The target was a bacterial four-helix bundle protein. Its site was a mostly helical surface on which nonpolar side chains lay among charged ones, and the binder was a helical miniprotein of 71 residues. All structures here were computed, and every verdict on binding came from assessing those models, not from measurement.

Target sequence: MRNFKNIQAWILASDLAVQIYTRTSNFPKEERYGLISQMRRAAISTLANIAEGAGRQHKKDYLNFLYIARGSLSETEALLEISRRLLFLKGSLFEELTAICKKTARCLYGLIRAVEFEVHCPWSVVHSPSNSPSNSLSNKGGSHV

Starting binder sequence: MKNKSNKELFDEAMEYKKKFLKTKSEKEYMEASKEVNKILLELNDRNEEELFEKVMKILIILKKEFKELLK

This is the structural model for those sequences.
């Protein structure tokens, strides 16, 4: 069963992706392959990496996808600031989108901390450390699209 | 996915929508959302604005129906 924090992060990142799509539709069309595309990619990548991590059985793999999602969310925030400075977003709309980003970031941070605790806490390996060597962390870094 | 045509990508997104709407389960929502997100990223990279918008509407439907499921 996925924990509640994962489901909540999934929902918030989905809401963010929809809002970014909606709010960039009115940006100047010359930004279609630049800022618009970059913002939409960053927001969707946040959601996609949370979703990809949730399907992983190994907590270290899950955590790595959550770190990637955190980076994509930070990129989304940076692109929102650029959009504000270019006057593509009015102040109140910028504040609304930034608030969604901050709420998503807080939820993602809580999820990351919970998964980090499971990786480092002995009882997260269910009763016995004696089974740990056969279930050692993967040494191969892997990323999916 | 990288070697799939635009038509194949869109047809797959429609199939994931259909499967979720038929079952309306959390498991089918999570699978559909995951795969539709990958299709959106690919269509965005291809600069396929019209198809991206169509698939984005699929994501919006999935999100709306999942929120109703959680009530």
């Amino acid at each position: 069963m996925r924990n509640f924090k994962n489901i909540q992060a999934w929902i918030l990142a989905s809401d963010l992706a929809v809002q970014i799509y909606t709010r960039t539709s009115n940006f100047p069309k010359e930004e279609r392959y630049g800022l618009i595309s970059q913002m939409r990619r960053a927001a969707i990548s946040t959601l996609a990496n949370i979703a990809e991590g949730a399907g992983r059985q190994h907590k270290k793999d899950y955590l790595n996808f959550l770190y990637i999602a955190r980076g994509s969310l930070s990129e989304t925030e940076a692109l929102l600031e650029i959009s504000r400075r270019l006057l593509f977003l009015k102040g109140s709309l910028f504040e609304e989108l930034t608030a969604i980003c901050k709420k998503t970031a807080r939820c993602l941070y809580g999820l990351i901390r919970a998964v980090e605790f499971e990786v480092h806490c002995p009882w997260s390996v269910v009763h016995s450390p004696s089974n740990s060597p056969s279930n050692s962390l993967s040494n191969k870094g892997g990323s999916h699209v | 996915m990288k070697n799939k045509s635009n038509k194949e990508l869109f047809d797959e997104a429609m199939e994931y929508k259909k499967k979720f709407l038929k079952t309306k389960s959390e498991k089918e929502y999570m699978e559909a959302s995951k795969e539709v997100n990958k299709i959106l990223l690919e269509l965005n990279d291809r600069n396929e604005e019209e198809l991206f918008e169509k698939v984005m509407k699929i994501l919006i439907i999935l999100k709306k129906e999942f929120k109703e499921l959680l009530k």

At the start, the binder's second helix ran from target I7 and W10, past A51, A48 and L47, to I44, R41 and S37. The following loop touched target Y33, and the third helix returned along target R40, Y21, V18, D15 and I11. Each design was made from, and compared with, the working design, meaning the best one up to that point.

## Design 1: M30K

With M30K, predicted affinity decreased sharply. Binder M30, in the second helix, had rested against target I7 and W10. The variant could not be placed on the target with confidence, so its new contacts were unknown. A charged tip beside these nonpolar side chains may have been costly in this version of the binder. The starting sequence remained the working design.

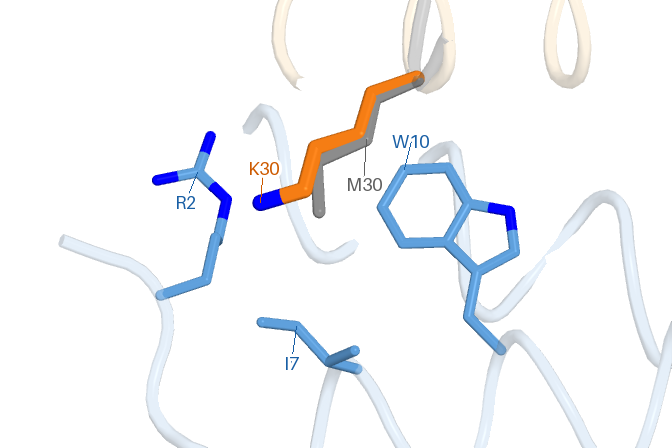
M30K near target R2, I7 and W10, with the variant overlaid on the earlier pose, the old side chain in gray, the new in orange and target residues in blue. Dashes in these pictures mark polar contacts in a single prediction; only those that persist from model to model count as bonds in the text.

## Design 2: N44A+N47I

N44A+N47I came out behind in the prediction. Binder N44, in the second helix, had hydrogen-bonded to target S37, including its backbone, while N47 in the loop had touched target Y33. Both replacements were nonpolar, and alanine offered little bulk to make up for the polar contacts it gave away. With no reliable pose and both edits made together, neither could be blamed individually. The pair was dropped.

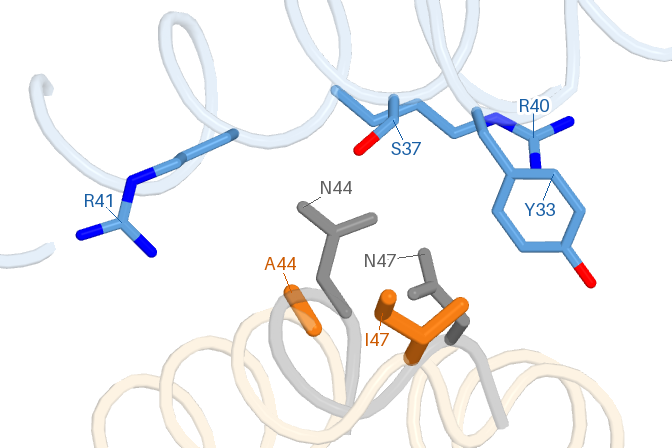
N44A+N47I with target Y33, S37, R40 and R41.

## Design 3: K63V

K63V decreased predicted affinity. Binder K63, in the third helix, had lain across target S14, D15 and V18 and formed a salt bridge with D15. The model left the variant's placement uncertain, but valine, short and entirely nonpolar, plausibly lacked both the reach and the polarity for this partly polar patch. Lysine stayed.

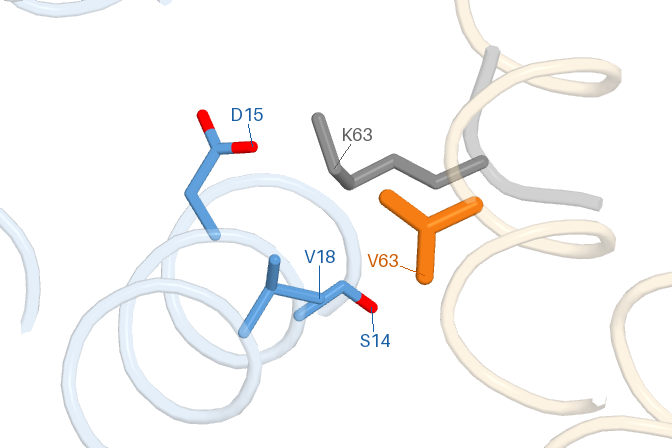
K63V beside target S14, D15 and V18.

## Design 4: M56V

The M56V design came out far behind in the prediction and was discarded. Binder M56, in the third helix, had nestled against target V18 and Y21. Valine kept the nonpolar character but was smaller, and may have left this spot underfilled. That remained an inference, since no dependable complex emerged.

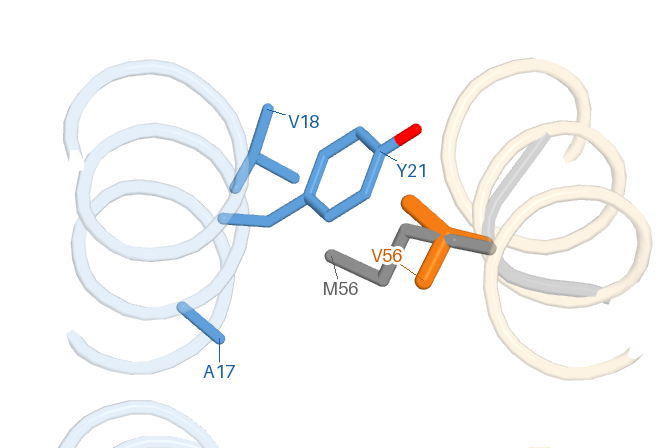
M56V overlaid on the earlier design's pose, with target A17, V18 and Y21.

## Design 5: K38V

Predicted affinity decreased with K38V. Binder K38, in the second helix, had formed a salt bridge with target E52, which valine could not do. Valine also tends to suit helices less well than lysine. Either factor could have mattered, and the variant's pose was too uncertain to say more. The working design was unchanged.

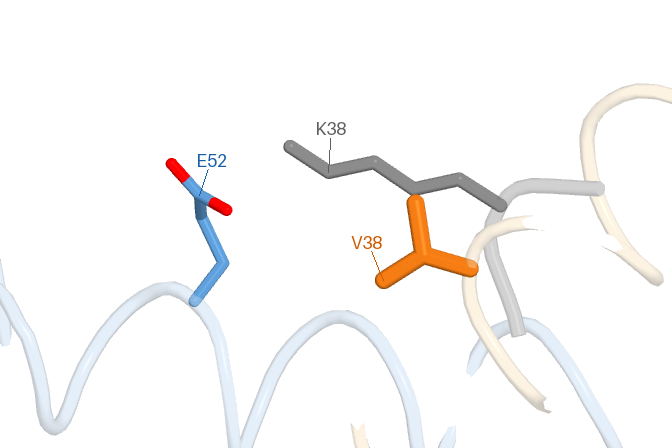
K38V and target E52.

## Design 6: N44L

N44L produced a large increase in predicted affinity. The asparagine's hydrogen bonds to target S37 gave way to leucine packing against target R40 and R41. Elsewhere, binder S33 gained a hydrogen bond to target W10.

Arginine is charged at its tip, but its stem is a run of methylene groups against which a nonpolar side chain can settle. Leucine probably took advantage of that surface, which the alanine of design 2 would have been less able to reach. The bonds to target S37 were evidently dispensable. This became the working design.

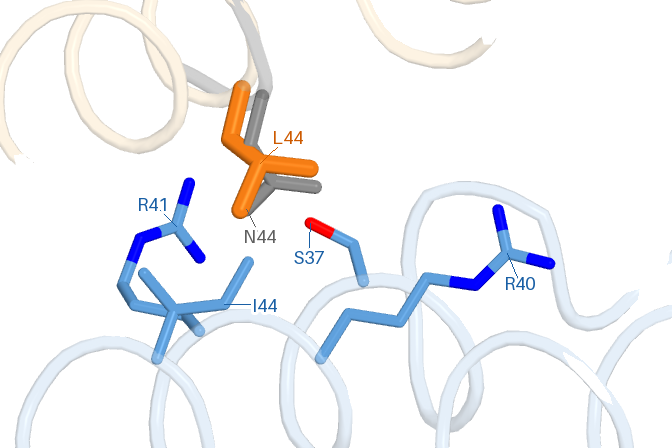
N44L among target S37, R40, R41 and I44.

## Design 7: M30K

M30K, now alongside L44, came out far behind in the prediction. Lysine touched target W10 just as methionine had. Binder E26 gained contact with target I7, while binder S33 lost its hydrogen bond to W10. The lysine may have unsettled the arrangement around the tryptophan in this background, although such modest shifts did not fully explain so large a drop. Methionine was kept.

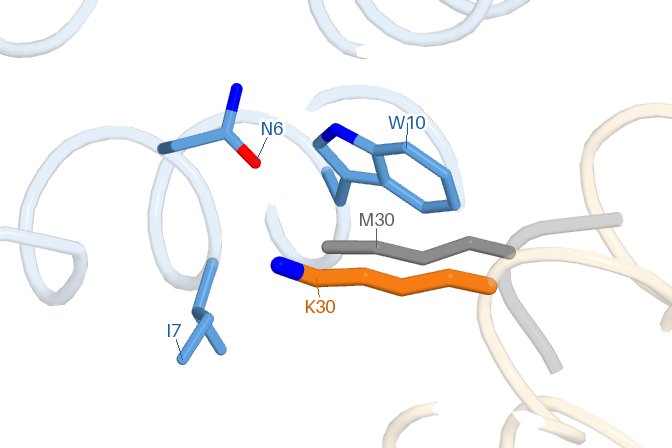
M30K next to target N6, I7 and W10.

## Design 8: N37A

With N37A, predicted affinity increased greatly. Binder position 37, in the second helix, touched target L47 and A48 both before and after the edit. Binder F66 picked up a contact with target I11, and binder S33 lost its packing against target W10.

Since the partners at position 37 were unchanged, the gain probably lay in how well they were matched. Burying an amide against nonpolar residues costs it its hydrogen bonds to water. Alanine avoids that cost, favors a helix and may have let the two proteins sit closer. N37A joined N44L in the working design.

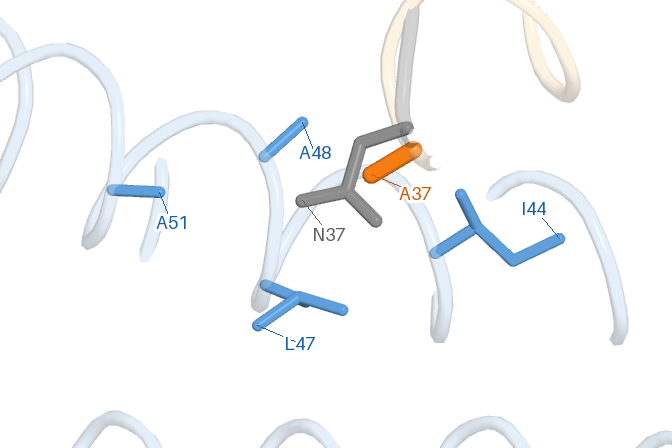
N37A facing target I44, L47, A48 and A51.

## Design 9: T23S

T23S left predicted affinity about the same. Neither threonine nor serine at this position in the binder's first helix made any lasting contact with the target, so removing a methyl group had little to act on. The edit was not carried forward.

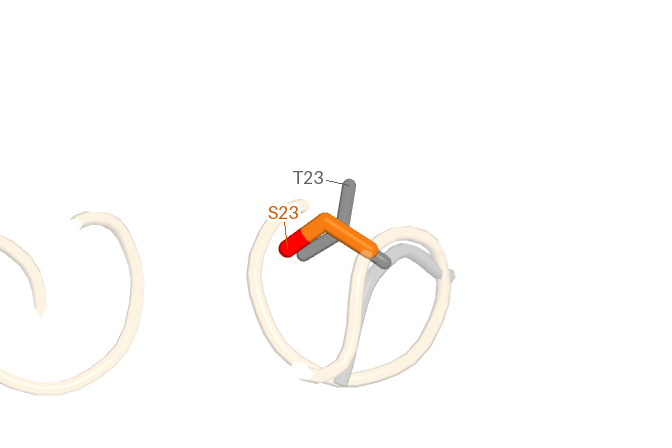
T23S, with no target residue near enough to be drawn.

## Design 10: E49D

The E49D design came out level in the prediction. Binder E49, early in the third helix, had by now been lying against target R32 and forming a salt bridge with it. The shorter aspartate kept the bridge, gave up the packing on R32, and both touched and hydrogen-bonded to target Y33. Binder I60 meanwhile lost contact with target Y21. These gains and losses may have offset each other, and glutamate was retained.

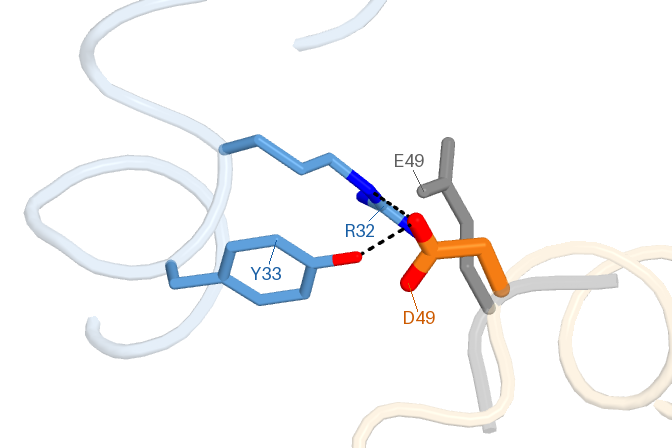
E49D with target R32 and Y33.

## Design 11: K34M

K34M brought a decrease in predicted affinity. Binder K34, in the second helix, had touched target A51; methionine kept that contact and also reached target W10. The contacts therefore did not explain the outcome. Losing a positive charge near target E52 was one possible cause. Extra nonpolar contact was no guarantee of improvement, and the edit was set aside.

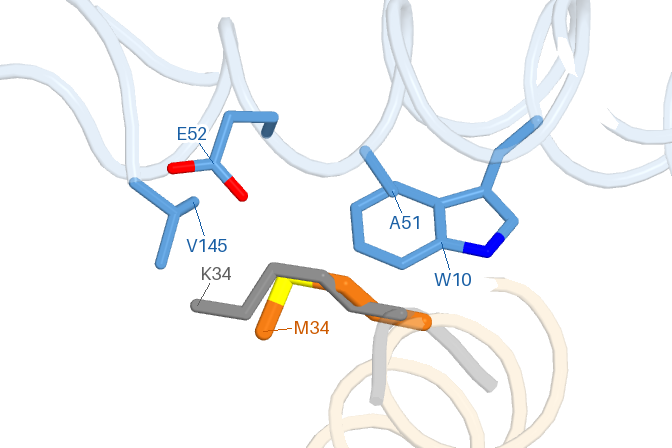
K34M with target W10, A51, E52 and V145.

## Design 12: N47R+K63H

N47R+K63H came out ahead in the prediction. In the binder's loop, arginine lay against target Y33, as asparagine had. H63 preserved the lysine's packing on target S14, D15 and V18, but exchanged the salt bridge with D15 for a hydrogen bond to S14. Binder E49 gained packing and a hydrogen bond with target Y33, binder L70 reached target I11, and binder K67 lost its own bridge to D15.

Salt bridges to target D15 were thus not essential. Histidine offered both bulk and a polar group, which may be why it was accommodated where valine had not been. Neither edit was tested alone, so the credit belonged to the pair, and both entered the working design.

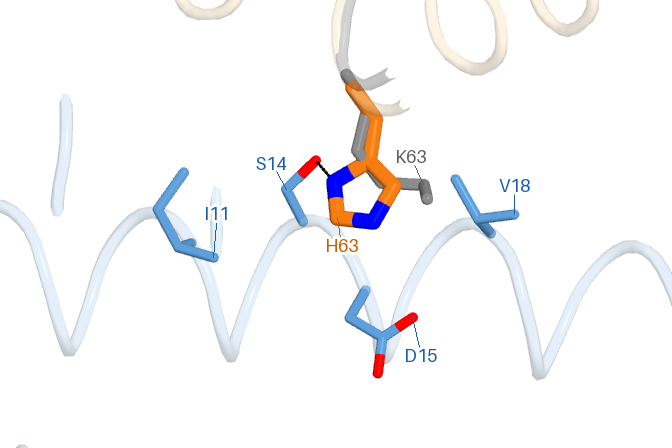
K63H with target I11, S14, D15 and V18.

## Design 13: S33P

Predicted affinity decreased with S33P. Binder S33 had hydrogen-bonded to target W10, whereas proline only leaned against it. The surrounding contacts shifted too: binder M30 reached target A51 and A54, and binder L59 reached W10, while binder Y29, A37 and I60 lost touch with target W10, L47 and Y21, respectively. Proline cannot donate a backbone hydrogen bond, so it may have distorted the second helix as well as removing the hydroxyl. Serine stayed.

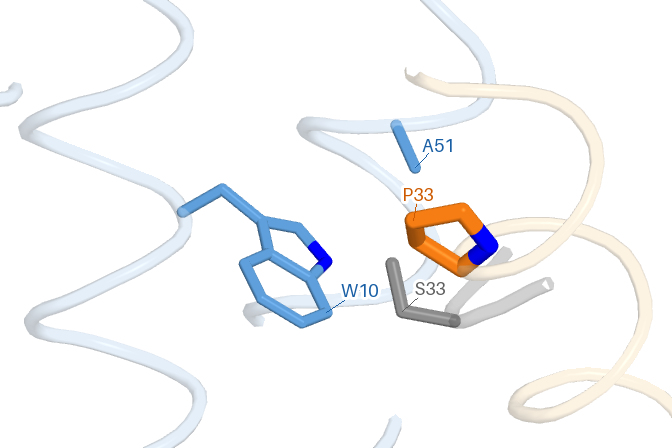
S33P near target W10 and A51.

## Design 14: R47E+E49M

R47E+E49M made no appreciable difference to predicted affinity. Binder position 47 still touched target Y33 despite its reversed charge. M49 still lay against target R32 and Y33, without the glutamate's salt bridge or hydrogen bond, and binder L44 lost contact with target R40. This end of the interface seemed to tolerate varied chemistry, although opposing effects of the two edits could not be excluded. Neither was adopted.

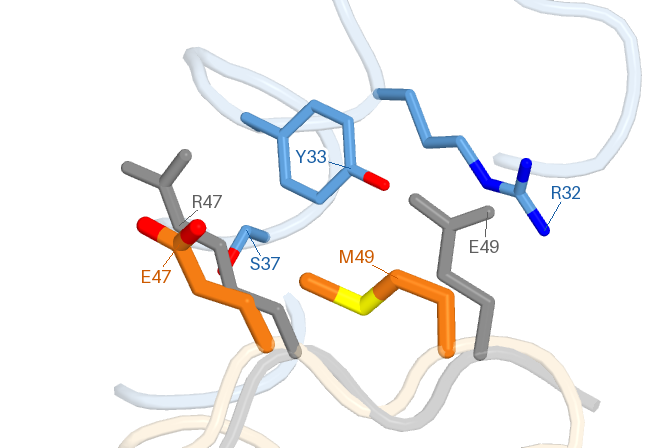
R47E+E49M with target R32, Y33 and S37.

## Design 15: T23S+M30K

The T23S+M30K design finished about even in the prediction. Binder position 23 remained away from the target, and K30 touched target I7 and W10 as methionine had, presumably through its hydrocarbon stem.

M30K had been very costly in designs 1 and 7, so its effect depended on context. The edits accumulated since then may have held the interface well enough to accommodate it. T23S had been neutral alone, though a contribution here could not be ruled out. The working design stood.

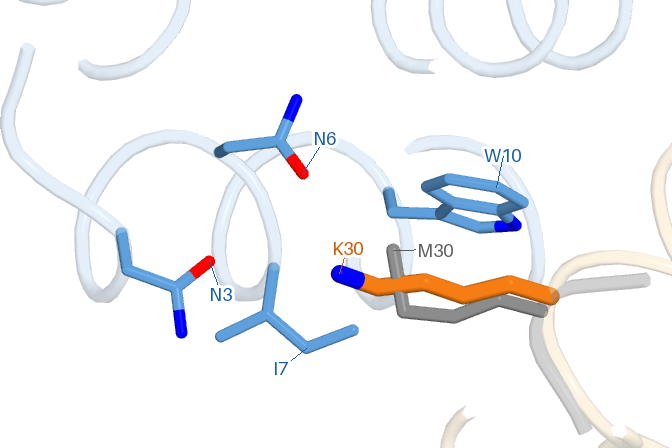
M30K with target N3, N6, I7 and W10.

## Design 16: M30F+A37I

M30F+A37I came out behind in the prediction. F30 kept contact with target W10 but lost I7, and I37 added W10 to the alanine's partners, target L47 and A48. Binder S33 went from hydrogen-bonding with W10 to merely touching it, while binder Y29 gained a hydrogen bond there. Binder K34 left target A51 and took over the salt bridge to target E52 from binder K38. The reshuffling suggested crowding by the larger side chains, but could not be pinned on either edit. Both were dropped.

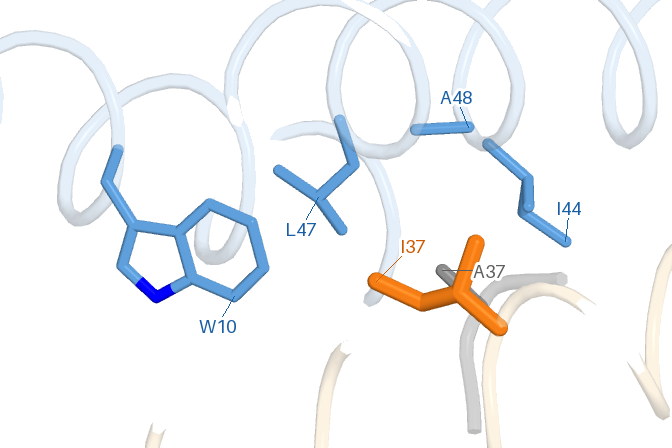
A37I with target W10, I44, L47 and A48.

## Design 17: M56I

With M56I, predicted affinity was essentially unchanged. Isoleucine kept the methionine's contact with target Y21 but lost V18, while binder E53 gained a hydrogen bond to Y21 and a salt bridge with target R40. Valine had fared much worse here in design 4. Both residues branch close to the backbone, so isoleucine's extra carbon, or the changed background, more likely explained the difference. Methionine remained.

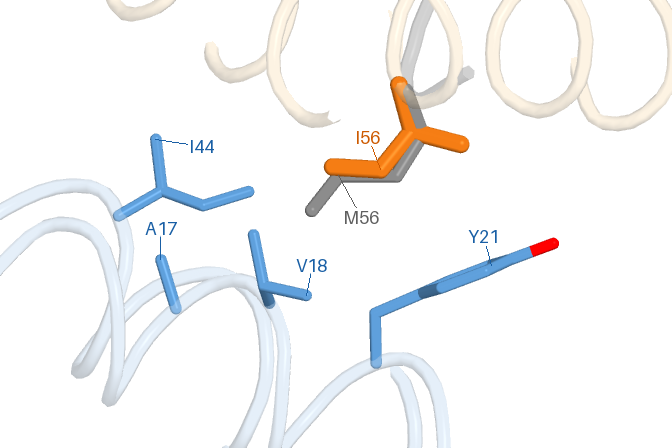
M56I with target A17, V18, Y21 and I44.

## The resulting binder

The best design overall was design 12, carrying N37A+N44L+N47R+K63H. It came out far ahead of the start in the prediction, with a confidently modelled interface.

Final binder sequence: MKNKSNKELFDEAMEYKKKFLKTKSEKEYMEASKEVAKILLELLDRREEELFEKVMKILIILHKEFKELLK

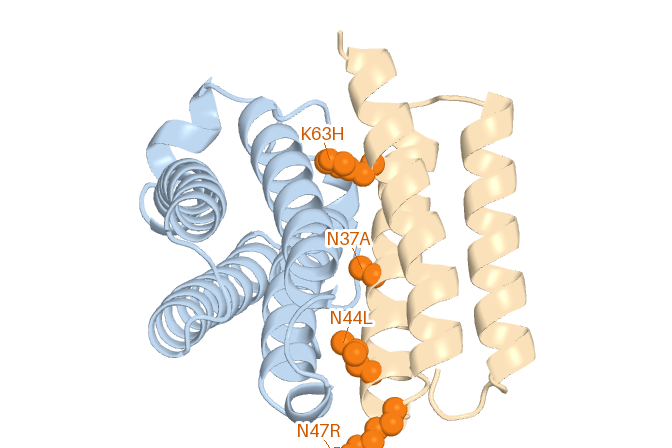
The whole final complex, with the target in pale blue, the binder in pale orange and side chains that differ from the start as orange spheres.

## What the target wanted

The predictions most clearly favored a small nonpolar residue at binder position 37, against target L47 and A48, and a larger one, leucine, at position 44, against target R40 and R41. Binder L40, L41 and F52 surrounded target I44, and F66 and L70 covered target I11, though none of these was varied. Position 56, beside target V18 and Y21, appeared to need a nonpolar side chain larger than valine.

Around that core, the models favored serine at binder position 33 by target W10, lysines at 34 and 38 near target A51 and E52, and a sizeable polar residue at 63, where histidine did well together with R47. Methionine was the safest choice at 30. Positions 47 and 49 seemed more permissive, and 23 lay outside the interface.

The predictions argued against proline at binder position 33, methionine at 34, valine at 38, 56 or 63, and enlarging 30 and 37 together. Lysine at 30 was a risk, tolerated in only one setting. Overall, they favored side chains whose size and polarity matched the local surface, even at the price of a hydrogen bond or salt bridge.